The target is a HEAT repeat domain-containing protein from Pseudomonadota.

Target sequence: MTGQGTRPEDVLPDDQDFTTIQGVRVRKGTIFAALKNIELLQSGDPELRAAALKTLRDLAPALVVLDLHRHFQCRDPEVEQLIADAAEKLEG

Starting minibinder sequence: SPISEEELNKMLEEFDGSEEGFKKILEELGKGKEKTKSDKAKIILDNIDDIAKLMKFFGASKESLKEFLKMVFKELN

Modelled complex:
Amino acid sequence: MTGQGTRPEDVLPDDQDFTTIQGVRVRKGTIFAALKNIELLQSGDPELRAAALKTLRDLAPALVVLDLHRHFQCRDPEVEQLIADAAEKLEG
Amino acid sequence: SPISEEELNKMLEEFDGSEEGFKKILEELGKGKEKTKSDKAKIILDNIDDIAKLMKFFGASKESLKEFLKMVFKELN
Repeated sequence: MTGQGTRPEDVLPDDQDFTTIQGVRVRKGTIFAALKNIELLQSGDPELRAAALKTLRDLAPALVVLDLHRHFQCRDPEVEQLIADAAEKLEG
Repeated sequence: SPISEEELNKMLEEFDGSEEGFKKILEELGKGKEKTKSDKAKIILDNIDDIAKLMKFFGASKESLKEFLKMVFKELN
């Protein structure tokens, strides 16, 4: 394992369709990539977890501009923090 | 054809909080997707299955799911 998370381009590498919301590029693969990295978190492997968190930090702005953070109550404190950081940076 | 606010409220009253129930309401909202100007609503409604899985993984309550569905309806209208 290289410790790399799953990115949108890794799933849909030729997907050119994206929309910009609040300066954030959101692709149809973005939500799927978030799910794959959440699955890596749930593996229990510390290296996969670290890679998933790194990738989720990159994806978090897209989740925020879709208002997903307003309806989450994430039990994982590190995920909650990376989403909160992204929301603070975009909103204020 | 797009659903009305009254139709949504009825669906939300019957909503059981399940992933399948959540997806069915999003599918009904998606009938109005082509007419909306909201990029947010379009992205959500193009990714219904994955959105439902995300909300499940994060343990979204039945009330949180209802609030999300109301937000999507508001974006469509």

Every complex discussed here is a computed model, and every binding outcome is a prediction rather than a measurement.

## Variant 1: K40L/F58L

We begin with K40L/F58L, which is predicted to impair binding. In the starting binder, our baseline, Lys40 on helix 3 lies against target Leu66 and forms a salt bridge with Asp67. The binder's loop residue Phe58 meets target Ile38, Phe72 and Cys74. The variant cannot be placed reliably, so we have no new contacts to inspect. Losing the charge, the ring or both could be responsible.

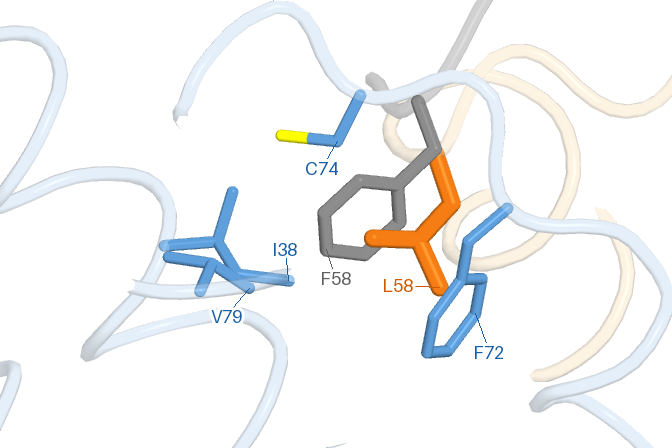
F58L is shown with target Ile38, Phe72, Cys74 and Val79, the old side chain in gray, the new one in orange and target residues in blue. Each close-up shows one of several predicted models, with close polar atoms joined by dashes; only those that persist from model to model count as bonds in the text.

## Variant 2: I51T/F57M

With I51T/F57M, both on helix 4, predicted binding hardly changes. The smaller, polar Thr51 only grazes target Ile31 and Leu68, where isoleucine sat snugly. Met57 keeps phenylalanine's contact with target Ile38 and trades Gln42 for Leu35 and Glu39. A flexible hydrophobic chain seems able to stand in for the ring.

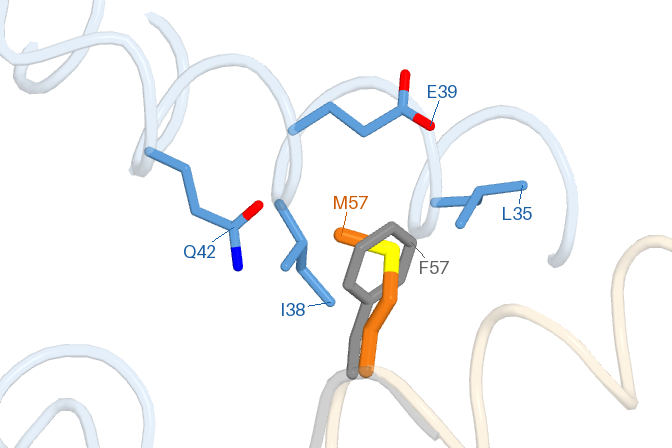
F57M is shown with target Leu35, Ile38, Glu39 and Gln42.

## Variant 3: E67Q

E67Q is predicted to be tolerated. Glutamate and glutamine alike only brush target His71 from this helix 5 position, so the charge probably matters little.

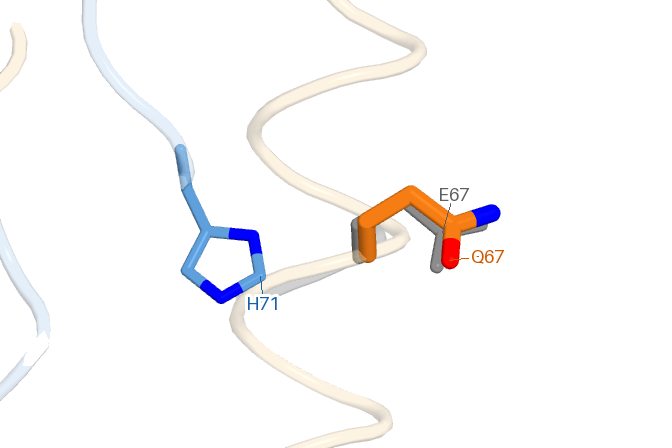
E67Q appears beside target His71.

## Variant 4: M55S

M55S performs about like the baseline in silico. Serine on helix 4 still touches target Phe72, and binder Ala60, Leu65 and Phe68 now reach that ring too, perhaps making up for the lost methionine bulk.

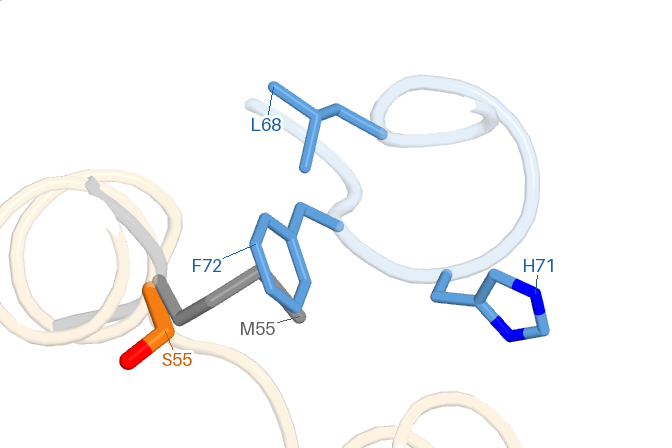
M55S is shown with target Leu68, His71 and Phe72.

## Variant 5: D50L/F68Q

By the model, D50L/F68Q is about as likely to bind as the baseline. On helix 4, Leu50 keeps aspartate's contacts with target Ile31 and Phe32 and exchanges Leu35 for Lys28. On helix 5, Gln68 gives up phenylalanine's contact with target Leu68 but stays against His71 and hydrogen-bonds to it. That bond may offset the lost hydrophobic packing.

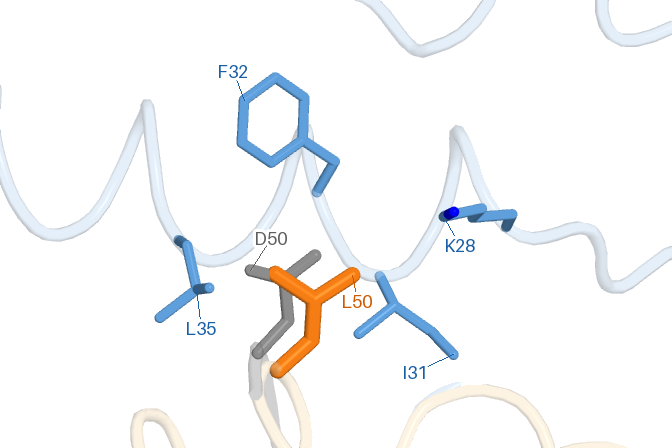
D50L is shown with target Lys28, Ile31, Phe32 and Leu35.

## Variant 6: K40L/M55L

Predicted binding is weaker for K40L/M55L. Binder Leu40 still touches target Leu66 but cannot form the salt bridge with Asp67. Position 55 shifts from target Phe72 to Leu68, while binder Ile51 and Leu54 leave Ile31. The missing salt bridge is a plausible cause, though the paired substitutions prevent a firm assignment.

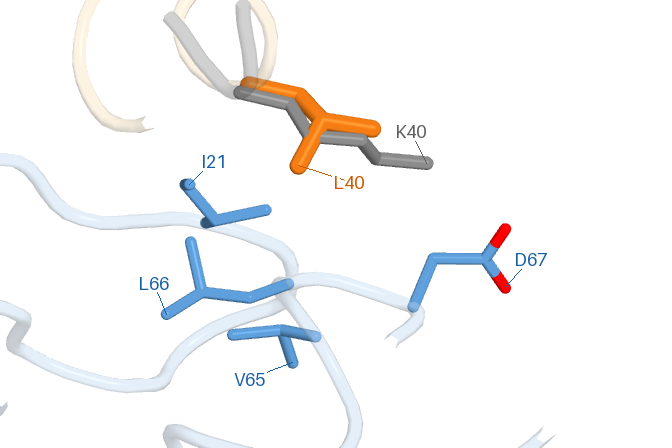
K40L is shown with target Ile21, Val65, Leu66 and Asp67.

## Variant 7: I44L/F68M

The pair I44L/F68M comes out neutral in silico. Leu44 on helix 3 settles against target Leu66 and Leu68, whereas isoleucine only skimmed Leu66. Binder Met68 preserves the ring's contacts with target Leu68 and His71, suggesting that a long, pliable side chain can serve here.

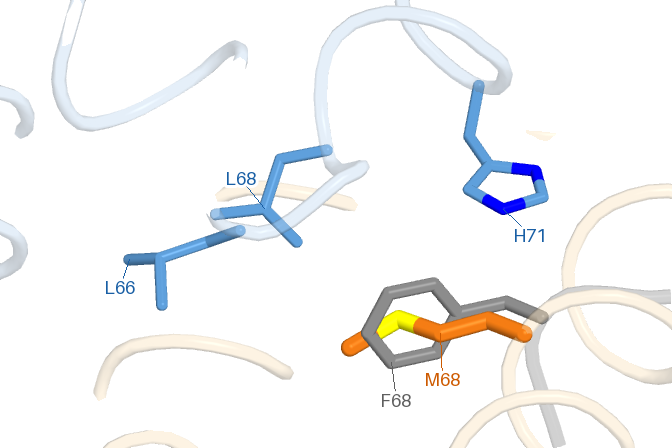
F68M is shown with target Leu66, Leu68 and His71.

## Variant 8: D39K/M55N

D39K/M55N is predicted to improve binding greatly, and it becomes the baseline. On helix 3, Asp39 rested against target Thr19 and Ile21. The longer lysine keeps Ile21 and donates a hydrogen bond to the Thr20 backbone. Binder Asn55 only grazes target Phe72 and Arg75, while binder Phe22 gains contact with Phe72 and Leu54 moves from Ile31 and Leu35 to Leu68. The new bond, the repacking or both may help; neither substitution is tested alone.

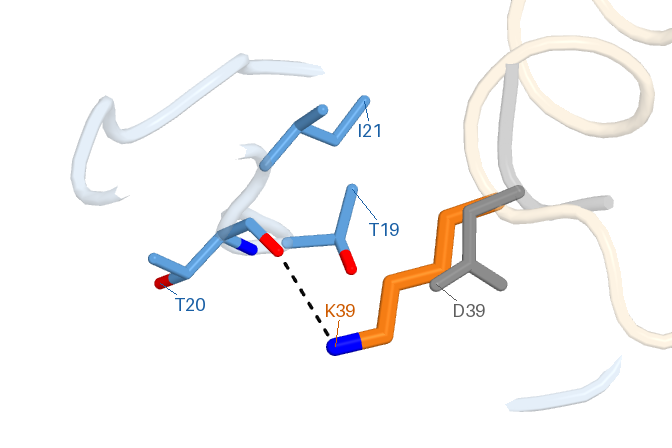
D39K is shown with target Thr19, Thr20 and Ile21.

## Variant 9: F68V

F68V underperforms badly in silico. In this baseline, binder Phe68 spans target Leu68, His71 and Phe72, but valine reaches only His71. Glutamine and methionine were tolerated in earlier paired variants, so the likely problem is valine's short, branched shape more than the missing aromatic ring.

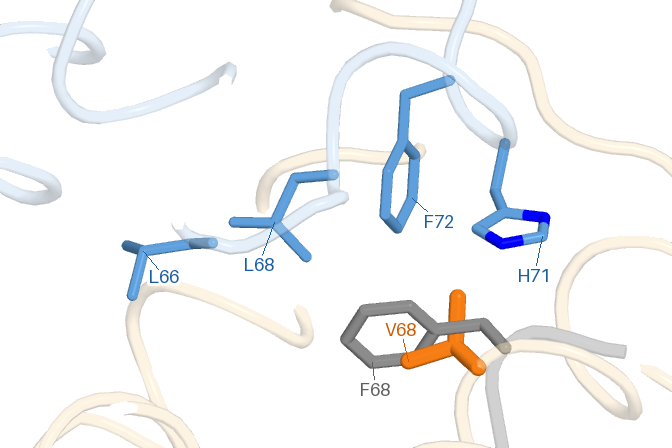
F68V is shown with target Leu66, Leu68, His71 and Phe72.

## Variant 10: K33E

K33E leaves predicted binding essentially unchanged. Neither side chain at this helix 2 position makes lasting contact with the target, which probably explains why reversing the charge matters so little.

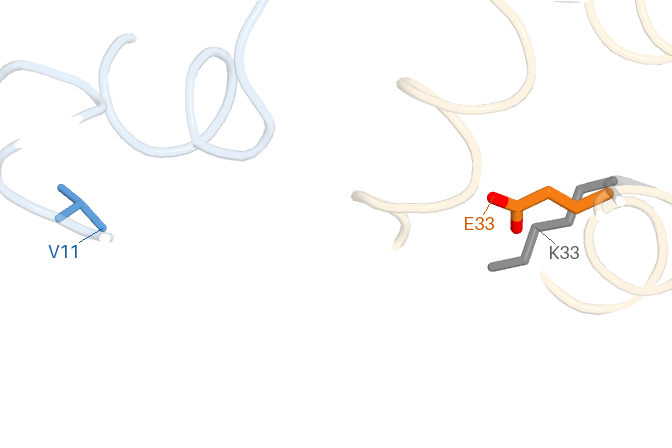
K33E appears with target Val11.

## Variant 11: I43F

I43F outperforms the baseline in silico and is carried forward. Isoleucine on helix 3 touched target Thr19 and Leu66; phenylalanine keeps Leu66 and lies against Val26 and Arg27 instead of Thr19. The broader ring probably fills this surface better. Notice that binder Lys39 loses its hydrogen bond to target Thr20, so the predicted advantage does not require that bond.

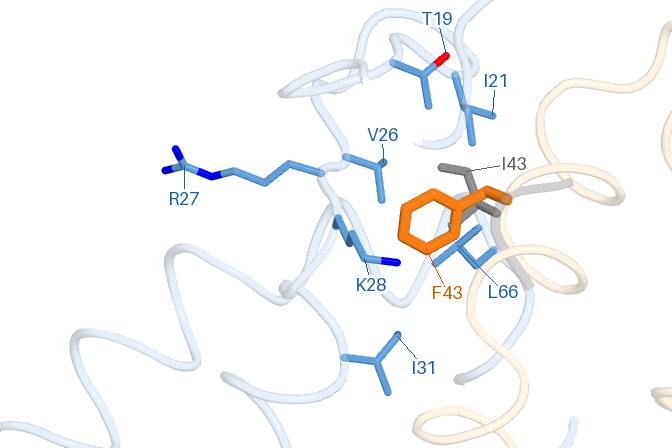
I43F is shown with nearby target residues, including Thr19, Val26, Arg27 and Leu66.

## Variant 12: L54E/E67D

L54E/E67D is predicted to be severely damaging. Leu54 on helix 4 nestles among target Ile31, Leu68 and Phe72, while glutamate keeps only Phe72 and picks up Leu35. Binder Gly59 also loses its backbone hydrogen bond with target Gln73. Binder position 67 remains at the fringe of His71, so a charge in hydrophobic surroundings at 54 is the likelier cause.

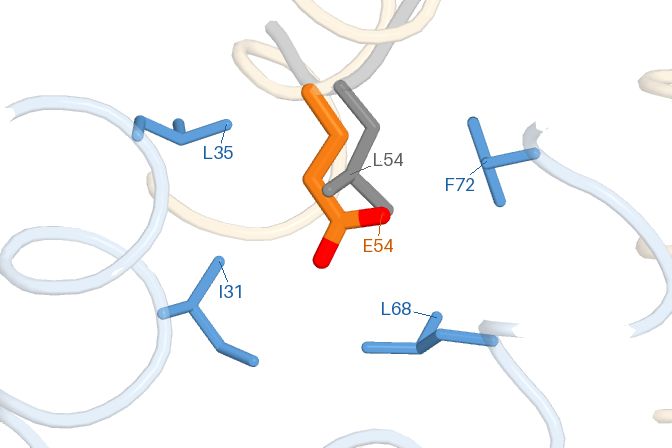
L54E is shown with target Ile31, Leu35, Leu68 and Phe72.

## Variant 13: K53I/A60I

K53I/A60I is far less likely to bind, by the model. On helix 4, Ile53 rests on target Phe32 and Leu35, where lysine only brushed Leu35. In the loop, Ile60 touches target Phe72 as alanine did. However, binder Phe57 leaves target Ile38, and the Gly59 backbone bond to target Gln73 disappears. Added bulk may displace the loop, though we cannot say which substitution does it.

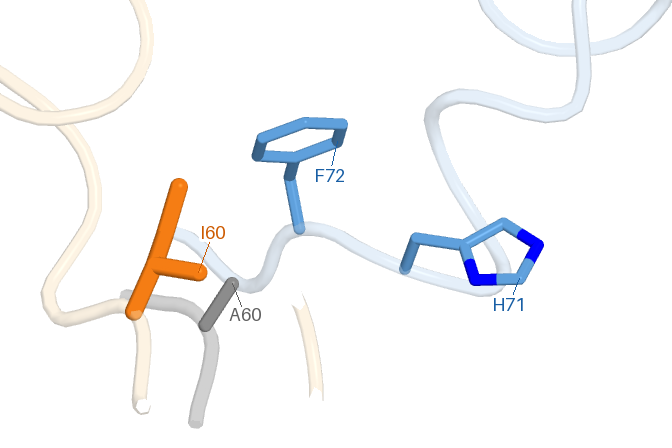
A60I is shown with target His71 and Phe72.

## Variant 14: F22L/F57H

The model rates F22L/F57H as tolerated. On helix 2, Leu22 loses phenylalanine's contact with target Phe72. Binder His57 retains the contacts with target Leu35, Ile38 and Glu39 and adds a hydrogen bond to Glu39. A polar ring appears to suit this partly charged patch.

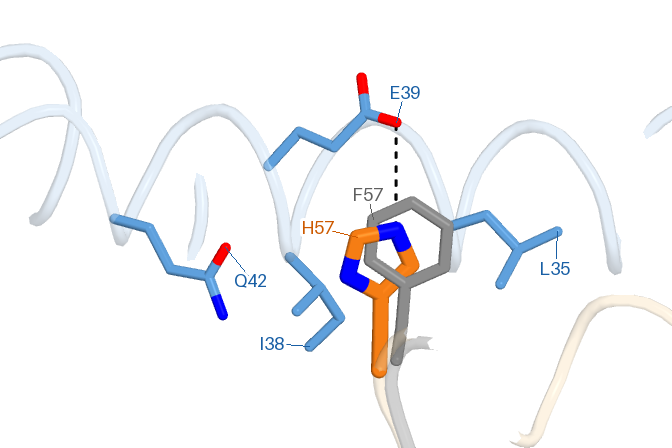
F57H is shown with target Leu35, Ile38, Glu39 and Gln42.

## Variant 15: K40L/F57A

K40L/F57A underperforms in silico. Binder position 40 again loses its salt bridge with target Asp67, and Ala57 reaches only Ile38, giving up Leu35 and Glu39. Either loss could matter. Every variant carrying K40L has weaker predicted binding, which suggests a role for the lysine without isolating it.

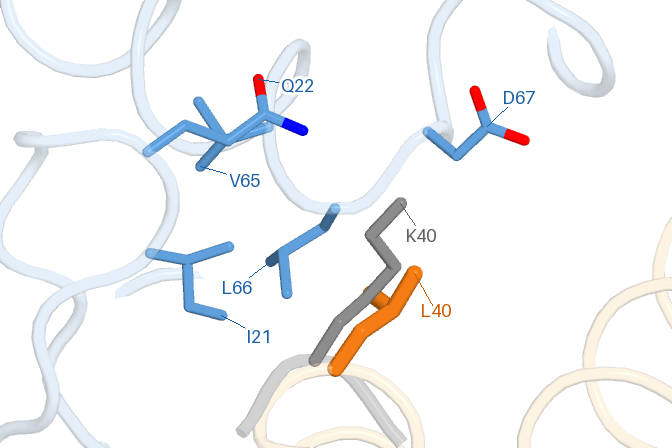
K40L is shown with target Ile21, Gln22, Val65, Leu66 and Asp67.

## Variant 16: F43W/F68I

Predicted binding is much weaker with F43W/F68I. Binder Trp43 keeps phenylalanine's contacts and adds target Ile31. Binder Ile68 holds target Leu68 and His71 but loses Phe72, as does binder Leu65. The echo of F68V points toward a poor fit for side chains that branch near the backbone at 68, although tryptophan may contribute.

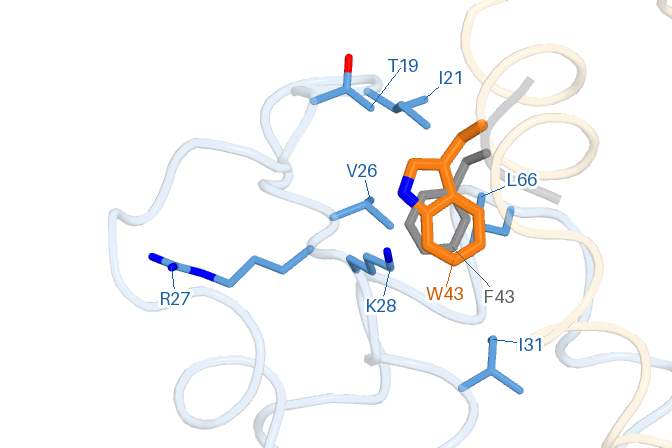
F43W is shown with nearby target residues, including Val26, Arg27, Ile31 and Leu66.

## Variant 17: K53D/G59I

K53D/G59I is predicted to be advantageous and becomes the baseline. Binder Asp53, like the lysine before it, only grazes target Leu35. In the loop, Ile59 preserves glycine's backbone bond with target Gln73 and adds a side chain against Arg75. Binder Asn55, Lys56 and Phe57 all gain hydrogen bonds to Arg75 involving backbone atoms. Isoleucine may steady this arrangement, but its effect is not separated from that of K53D.

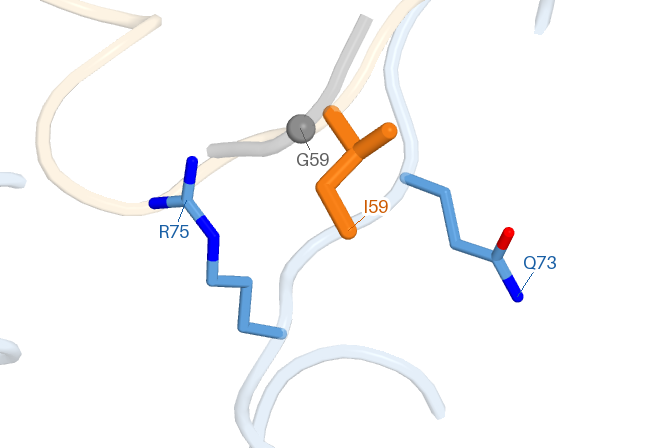
G59I is shown with target Gln73 and Arg75.

## What the predictions favor

The best design carries D39K/I43F/K53D/M55N/G59I. Its modeled interface is confident, and its predicted binding is far stronger than that of the starting binder.

Final sequence: SPISEEELNKMLEEFDGSEEGFKKILEELGKGKEKTKSKKAKFILDNIDDIADLNKFFIASKESLKEFLKMVFKELN

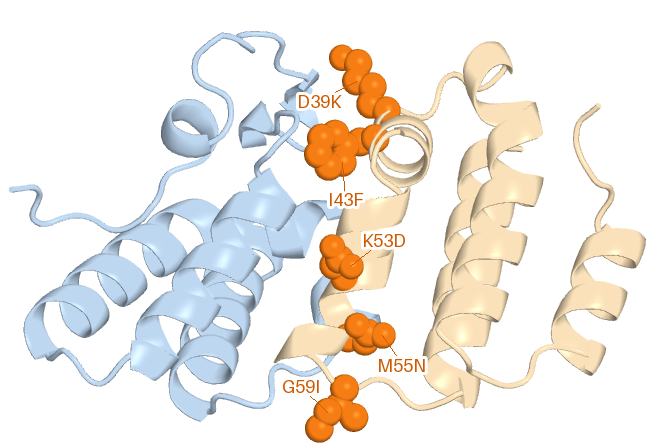
The whole final complex has the target in pale blue, the binder in pale orange and side chains that differ from the start as orange spheres.

On binder helix 3, the predictions favor Phe43 against target Val26, Arg27 and Leu66, with Lys40 positioned for a salt bridge to Asp67. Lys39 and Asn55 are favored as a pair, with their separate roles unresolved.

In the center, they favor hydrophobic side chains around target Phe72: binder Leu54, which also meets target Leu68; Phe58, which reaches Leu35, Ile38 and Ile83; and Phe68, which also covers Leu68 and His71. Binder position 57 accepts methionine or histidine as well as phenylalanine. In the adjoining loop, the favored arrangement has Ile59 and a small Ala60, with backbone hydrogen bonds to target Gln73 and Arg75.

The predictions argue most directly against valine at binder position 68. On evidence from paired substitutions, they also disfavor isoleucine there, leucine at 40, a negative charge at 54, and isoleucines together at 53 and 60.